# Editing a minibinder against a P-loop hydrolase

The target is a P-loop containing nucleoside triphosphate hydrolase protein from leotiomyceta, possibly a single domain of it. Its site is mostly helical, with nonpolar side chains lying among charged ones beside a short stretch of strand.

Target sequence: MSAPEDVRQAKPSMPLIVFSGYPGVGKYSVAIALRDRIPDSRFFDNHLLIDPVAALLEREDEGYQDFRRALRVPVLEELAKNNCLRQRTIITTHYQQVKRKGRPVDSHEFMRSAVKGDRPFVSIILDCEEEENIRRLVSRPKSAKTKLTDPEVLLDLRNKHVLYSFDADEEVVPKIAGELRLNVEHISAEEAADKIMEFLNGKSIPLSPEKKEEAIRQSSL

Starting 64-residue minibinder: VDDDDFDYDDDDAAAIAARAARRLLDFYRSDDPKAREIYGRYENGPDFAFLLSILRRAVEDADQ

Modelled complex:
Amino acid sequence: MSAPEDVRQAKPSMPLIVFSGYPGVGKYSVAIALRDRIPDSRFFDNHLLIDPVAALLEREDEGYQDFRRALRVPVLEELAKNNCLRQRTIITTHYQQVKRKGRPVDSHEFMRSAVKGDRPFVSIILDCEEEENIRRLVSRPKSAKTKLTDPEVLLDLRNKHVLYSFDADEEVVPKIAGELRLNVEHISAEEAADKIMEFLNGKSIPLSPEKKEEAIRQSSL
Amino acid sequence: VDDDDFDYDDDDAAAIAARAARRLLDFYRSDDPKAREIYGRYENGPDFAFLLSILRRAVEDADQ
Repeated sequence: MSAPEDVRQAKPSMPLIVFSGYPGVGKYSVAIALRDRIPDSRFFDNHLLIDPVAALLEREDEGYQDFRRALRVPVLEELAKNNCLRQRTIITTHYQQVKRKGRPVDSHEFMRSAVKGDRPFVSIILDCEEEENIRRLVSRPKSAKTKLTDPEVLLDLRNKHVLYSFDADEEVVPKIAGELRLNVEHISAEEAADKIMEFLNGKSIPLSPEKKEEAIRQSSL
Repeated sequence: VDDDDFDYDDDDAAAIAARAARRLLDFYRSDDPKAREIYGRYENGPDFAFLLSILRRAVEDADQ
């Protein structure tokens, strides 16, 4: 049985939070720490989509890039249209934050999904100095995931690319709830997650519908 | 040909989503050793269960 009266009262959607930063800066660790602070939130690791494509196709095979792109469609559609998912804070990372030659396609795809789903879109840029980035890269726990481990490749990447900033794009700024650039040089993933929570709370971005419903009931006459 | 500005129709997007989701779910259900390796890599994480729920939903929505 449908609940038509609930349809007329639009519930606010929880945010989509996207982490960016160079490889090895700590995006995964901070994202997990943030997820642990937000009840019922979900973390979406882009490697969950990359690894199976790499298992089915070689990078040189025709259709490799098309299949990677196609796998994002079900995720983006569900984030936008599924009422239950819109009540959950969604946290994701994207490995490539490149602006030098083209559009940040992955970042804009998620922003467009957030707008379609009435989700506040939040961008978090993690940064540190080059030397610390190298130190973190080489000290990462070994993982079965495909990850960059060569410091020379990281240095080349940092020299040839810049991180995209939503705040730097005046057409985009009105479409997002906010962007935080956070230097993580001297803080732990837990400390970074605390600072991000302060940022989210300072923007009054709802993170859990359970706290919102409780506040509404307490304030009603 | 590779112009990323080309927009999908909404109907096309749903069909593409269902087809892609089925292909990935079939991969994880298969006896392919690569599928078992990747599944074992992620199976104990909440992120993997979340992805699988999304893929199943996309297929269910297309099947009505």

All structures and binding outcomes here are computed, and none has been measured. Each mutant is compared with the parent sequence, the best design up to that point.

## Ala17 to Ile, Phe48 to Trp

Binder Ala17 rests on target Val73 and Pro74, while binder Phe48 grazes target Leu48. What happens when they grow to Ile and Trp?

Predicted affinity decreases. The mutant cannot be placed reliably on the target; crowding is possible, but neither edit can be singled out.

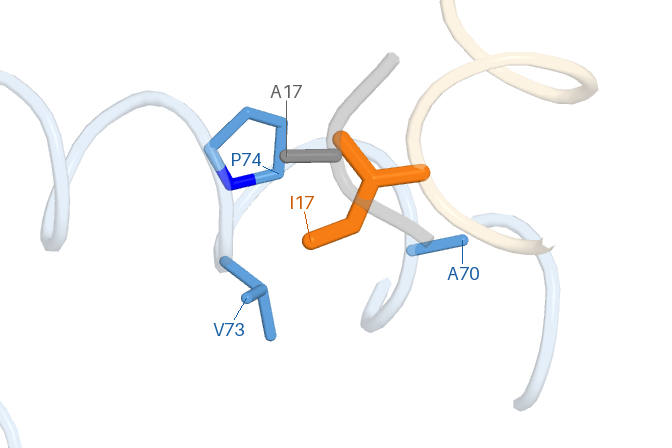
Ala17 to Ile, with the old side chain gray, the new one orange, and target Ala70, Val73 and Pro74 blue. Throughout, dashed lines are the polar contacts of just the one model drawn; the description keeps to bonds found in a majority of the models.

## Asp3 to Glu, Asp47 to Ile

The binder's loop residue Asp3 has no lasting target contact, and Asp47, in its third helix, meets target Phe43. Do Glu and Ile suit these places?

The pair is predicted to weaken binding. With no dependable model of the complex, the cause stays open.

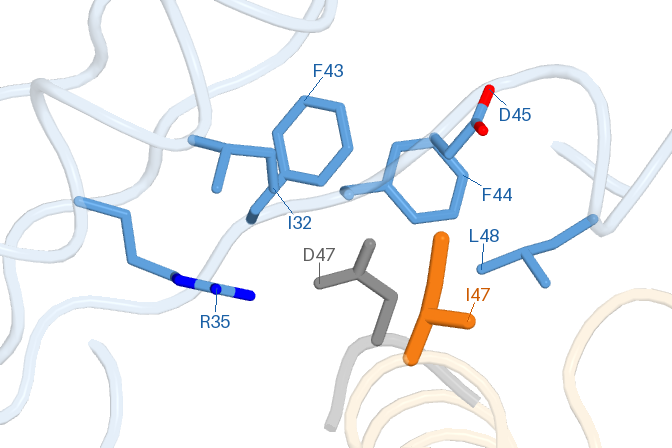
Asp47 to Ile, overlaid on the parent's pose near target Phe43, Phe44, Asp45 and Leu48.

## Ala17 to Leu, Tyr28 to Ile

In the binder's first helix, Ala17 touches target Val73 and Pro74, and Tyr28 touches target Pro52. How do Leu and Ile fare there?

This mutant is predicted to bind more weakly, and its placement is uncertain. Both mutants that enlarge position 17 lose ground, suggesting limited room, though each carries a second edit.

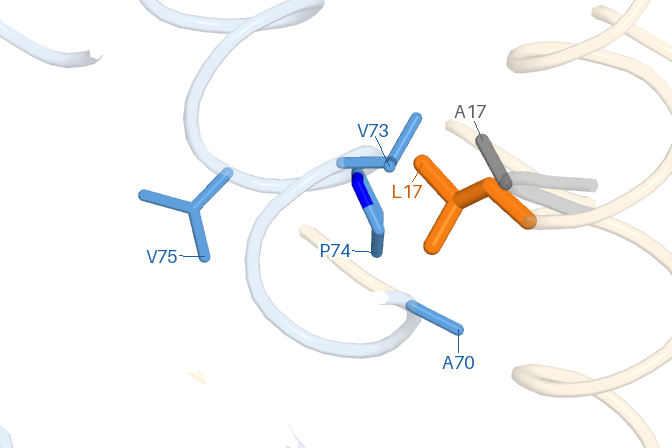
Ala17 to Leu, overlaid on the parent's pose near target Ala70, Val73, Pro74 and Val75.

## Phe48 to Leu, Ile54 to Met

Binder Phe48 brushes target Leu48, and binder Ile54 lies against target Val75 and Glu78. What follows from substituting Leu and Met?

The modelled interaction gets weaker. Both positions stay nonpolar, so shape may matter, but no trustworthy pose emerges to show how.

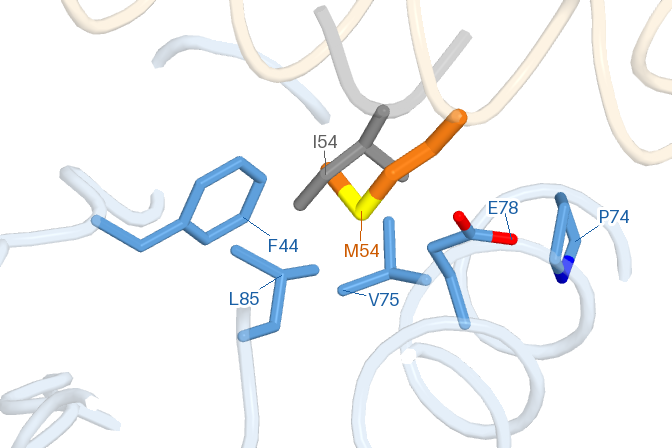
Ile54 to Met beside target Phe44, Pro74, Val75, Glu78 and Leu85.

## Ile38 to Leu

Ile38, in the binder's second helix, leans on target Asp51. Does its isomer Leu behave differently?

Predicted affinity increases, and Leu38 joins the parent sequence. It reaches target Pro52 as well as Asp51, perhaps because branching farther from the backbone brings a methyl group to the proline ring. Elsewhere, binder Tyr8 meets target Val73, and binder Arg41 leaves target Ala144.

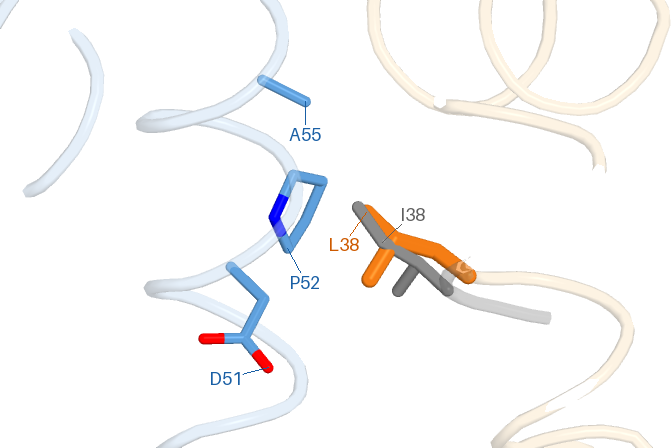
Ile38 to Leu beside target Asp51, Pro52 and Ala55.

## Ala58 to Gly

Ala58, in the binder's third helix, only just reaches target Pro74. What does removing its methyl group do?

The edit is predicted to be deleterious. Gly58 holds no stable contact, and binder Ile54 loses target Pro74, although new contacts form elsewhere. Glycine's flexibility may loosen the helix.

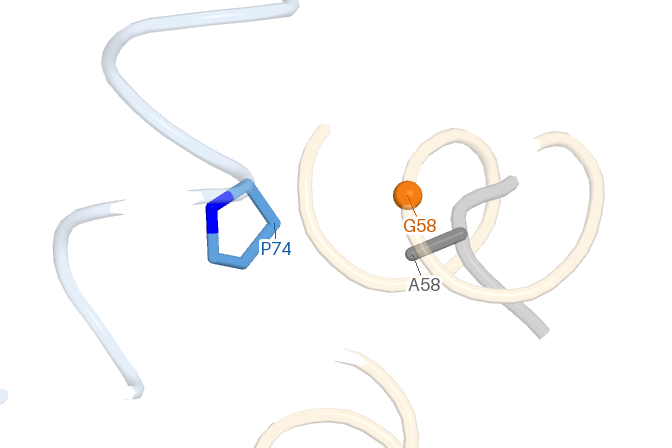
Ala58 to Gly beside target Pro74.

## Phe27 to Asn

Phe27, in the binder's first helix, covers target Pro52, Ala55 and Leu56. How does Asn compare?

Predicted affinity decreases sharply. No convincing pose is found, but a small polar amide is probably a poor cover for this nonpolar patch.

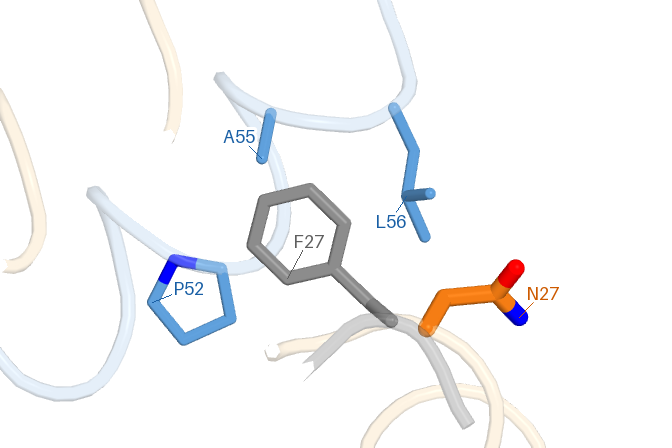
Phe27 to Asn beside target Pro52, Ala55 and Leu56.

## Phe27 to Leu

What if nonpolar Leu replaces binder Phe27 over the same three target residues?

The modelled interaction again gets much weaker, with no reliable placement. Hydrophobicity alone seems insufficient, and the ring's size or shape may matter.

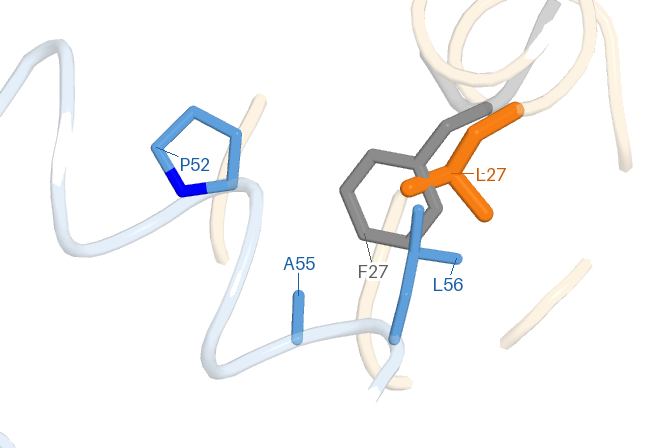
Phe27 to Leu beside target Pro52, Ala55 and Leu56.

## Asp4 to Gln, Leu55 to Ile

Binder Asp4 sits in a loop without a regular target partner, and binder Leu55 skims target Pro74. What do Gln and Ile bring?

Together they are predicted to be about neutral. Gln4 stays free and Ile55 touches the proline just as lightly, which may explain why.

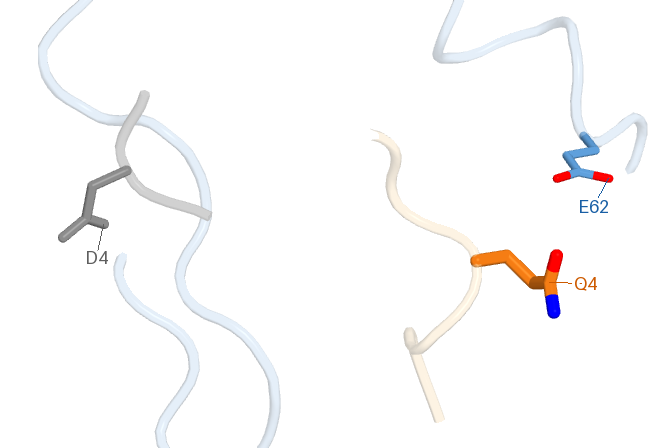
Asp4 to Gln near target Glu62, with the parent overlaid on the new pose.

## Asp7 to Thr, Leu24 to Val

The binder's loop residue Asp7 has no persistent contact, while Leu24, in its first helix, meets target Pro52 and Leu71. How do Thr and Val perform?

The mutant is predicted to bind much more tightly, and both edits are kept. Thr7 remains free, while Val24 retains both partners and adds target Phe67. Binder Tyr28 regains target Pro52, and binder Tyr8 leaves target Val73. The shorter valine may let the helix settle closer, though Thr7 could also contribute.

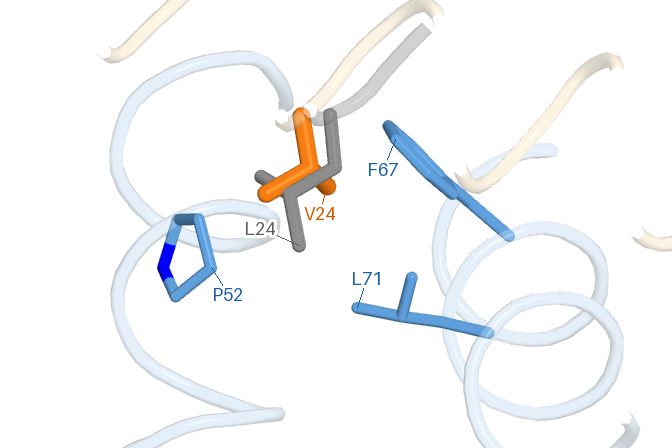
Leu24 to Val beside target Pro52, Phe67 and Leu71.

## Phe27 to Gly, Arg41 to Ala

Binder Phe27 spans target Pro52, Ala55 and Leu56, and binder Arg41 now touches target Ala144. What comes of trimming them to Gly and Ala?

The edits are predicted to weaken binding. Gly27 merely brushes target Leu56, as Ala41 does target Ala144. The binder shifts, and its Lys34 gains a hydrogen bond to target Ala54's backbone and a salt bridge with target Glu58. These may partly offset the missing ring.

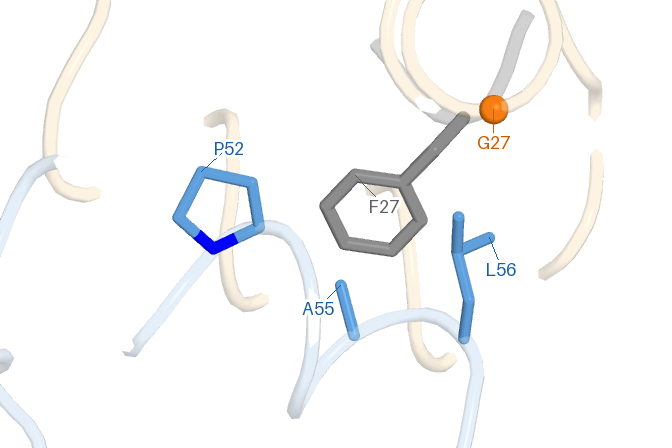
Phe27 to Gly beside target Pro52, Ala55 and Leu56.

## Phe6 to Trp, Ile54 to Ala

The binder's loop residue Phe6 has no settled contact, while its Ile54 touches target Pro74, Val75 and Glu78. Where do Trp and Ala lead?

The modelled interaction gets stronger, and both enter the parent sequence. Trp6 stays free, and Ala54 keeps only target Glu78. Binder Asp47 gains a hydrogen bond to target Asp45's backbone and, with binder Phe48, meets target Leu48, while binder Phe50 and Leu51 each lose a contact. Alanine may let the third helix reseat, but its effect is not isolated.

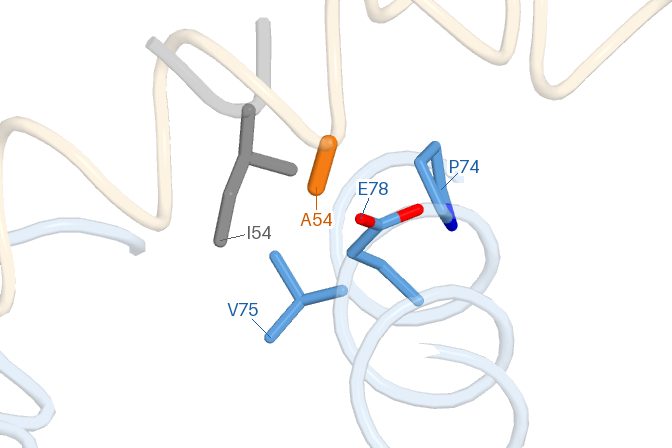
Ile54 to Ala beside target Pro74, Val75 and Glu78.

## Arg41 to Phe

Arg41, in the binder's second helix, now forms a salt bridge with target Asp51. What if Phe takes its place?

Predicted affinity hardly changes. Phe41 lies against target Ala144 and Lys145, and this packing may compensate for the lost charge pair.

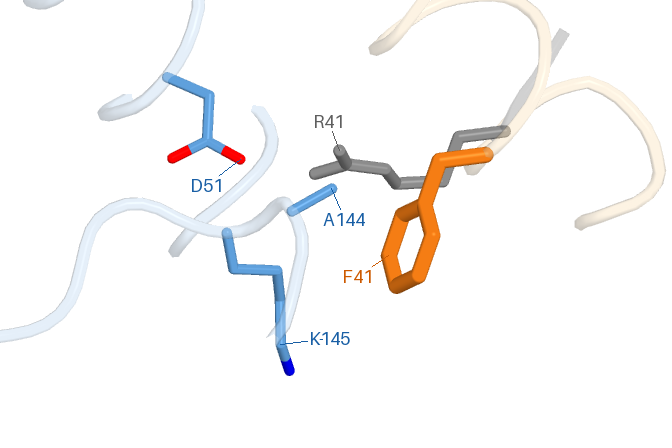
Arg41 to Phe beside target Asp51, Ala144 and Lys145.

## Asp11 to Pro, Asp61 to Ile

Binder Asp11 and Asp61, in the first and third helices, make no sustained target contact. Do Pro and Ile change anything?

The pair is predicted to be roughly neutral, probably because neither new residue engages the target.

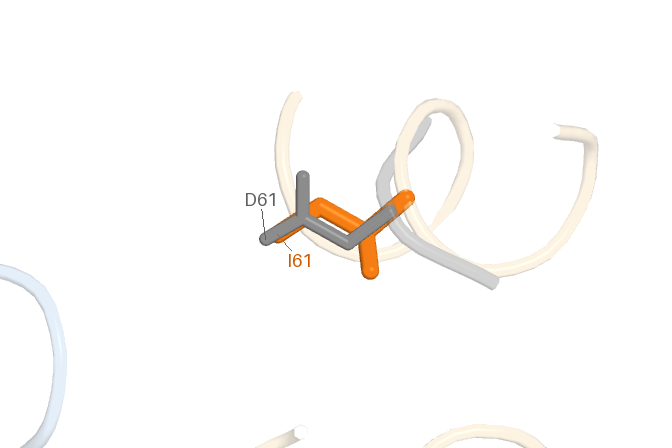
Asp61 to Ile, with no target residue near enough to draw.

## Gly45 to Asp

Binder Gly45, in the loop before the third helix, has no consistent target partner. How is Asp received?

The mutant is predicted to bind more weakly. The new Asp finds no partner, binder Asp47 loses its hydrogen bond to target Asp45, and binder Asp5 leaves target Arg103. The turn may need glycine's flexibility.

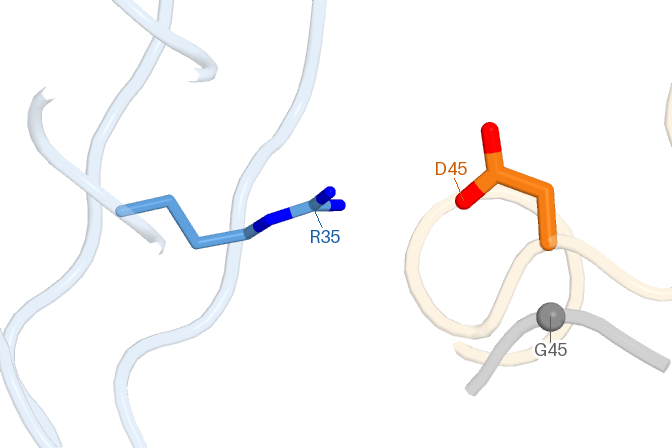
Gly45 to Asp near target Arg35.

## The resulting design and what the target wants

The best design carries Phe6 to Trp, Asp7 to Thr, Leu24 to Val, Ile38 to Leu and Ile54 to Ala. It is predicted to bind far more tightly than the start, with a confidently modelled interface.

Final sequence: VDDDDWTYDDDDAAAIAARAARRVLDFYRSDDPKARELYGRYENGPDFAFLLSALRRAVEDADQ

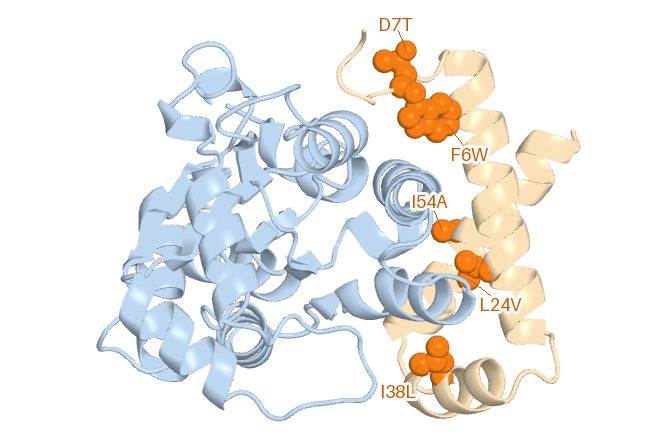
The final complex, with the target pale blue, the binder pale orange and the changed side chains as orange spheres.

The predictions favor a nonpolar first helix, with aromatic Phe27 over target Pro52, Ala55 and Leu56. Paired edits also point to compact side chains at binder positions 17, 24 and 54. In the second helix, Leu is preferred to Ile at 38, Tyr42 hydrogen-bonds to target Asp51, and position 41 accepts Arg or Phe.

In the modelled third helix, binder Phe50 covers target Phe44, Val75, Leu79 and Leu85. On either side, binder Asp47 bonds to the target backbone and binder Arg57 pairs with target Glu78. The predictions argue against replacing binder Gly45, putting Gly at 58 and, above all, exchanging Phe27 for a smaller side chain.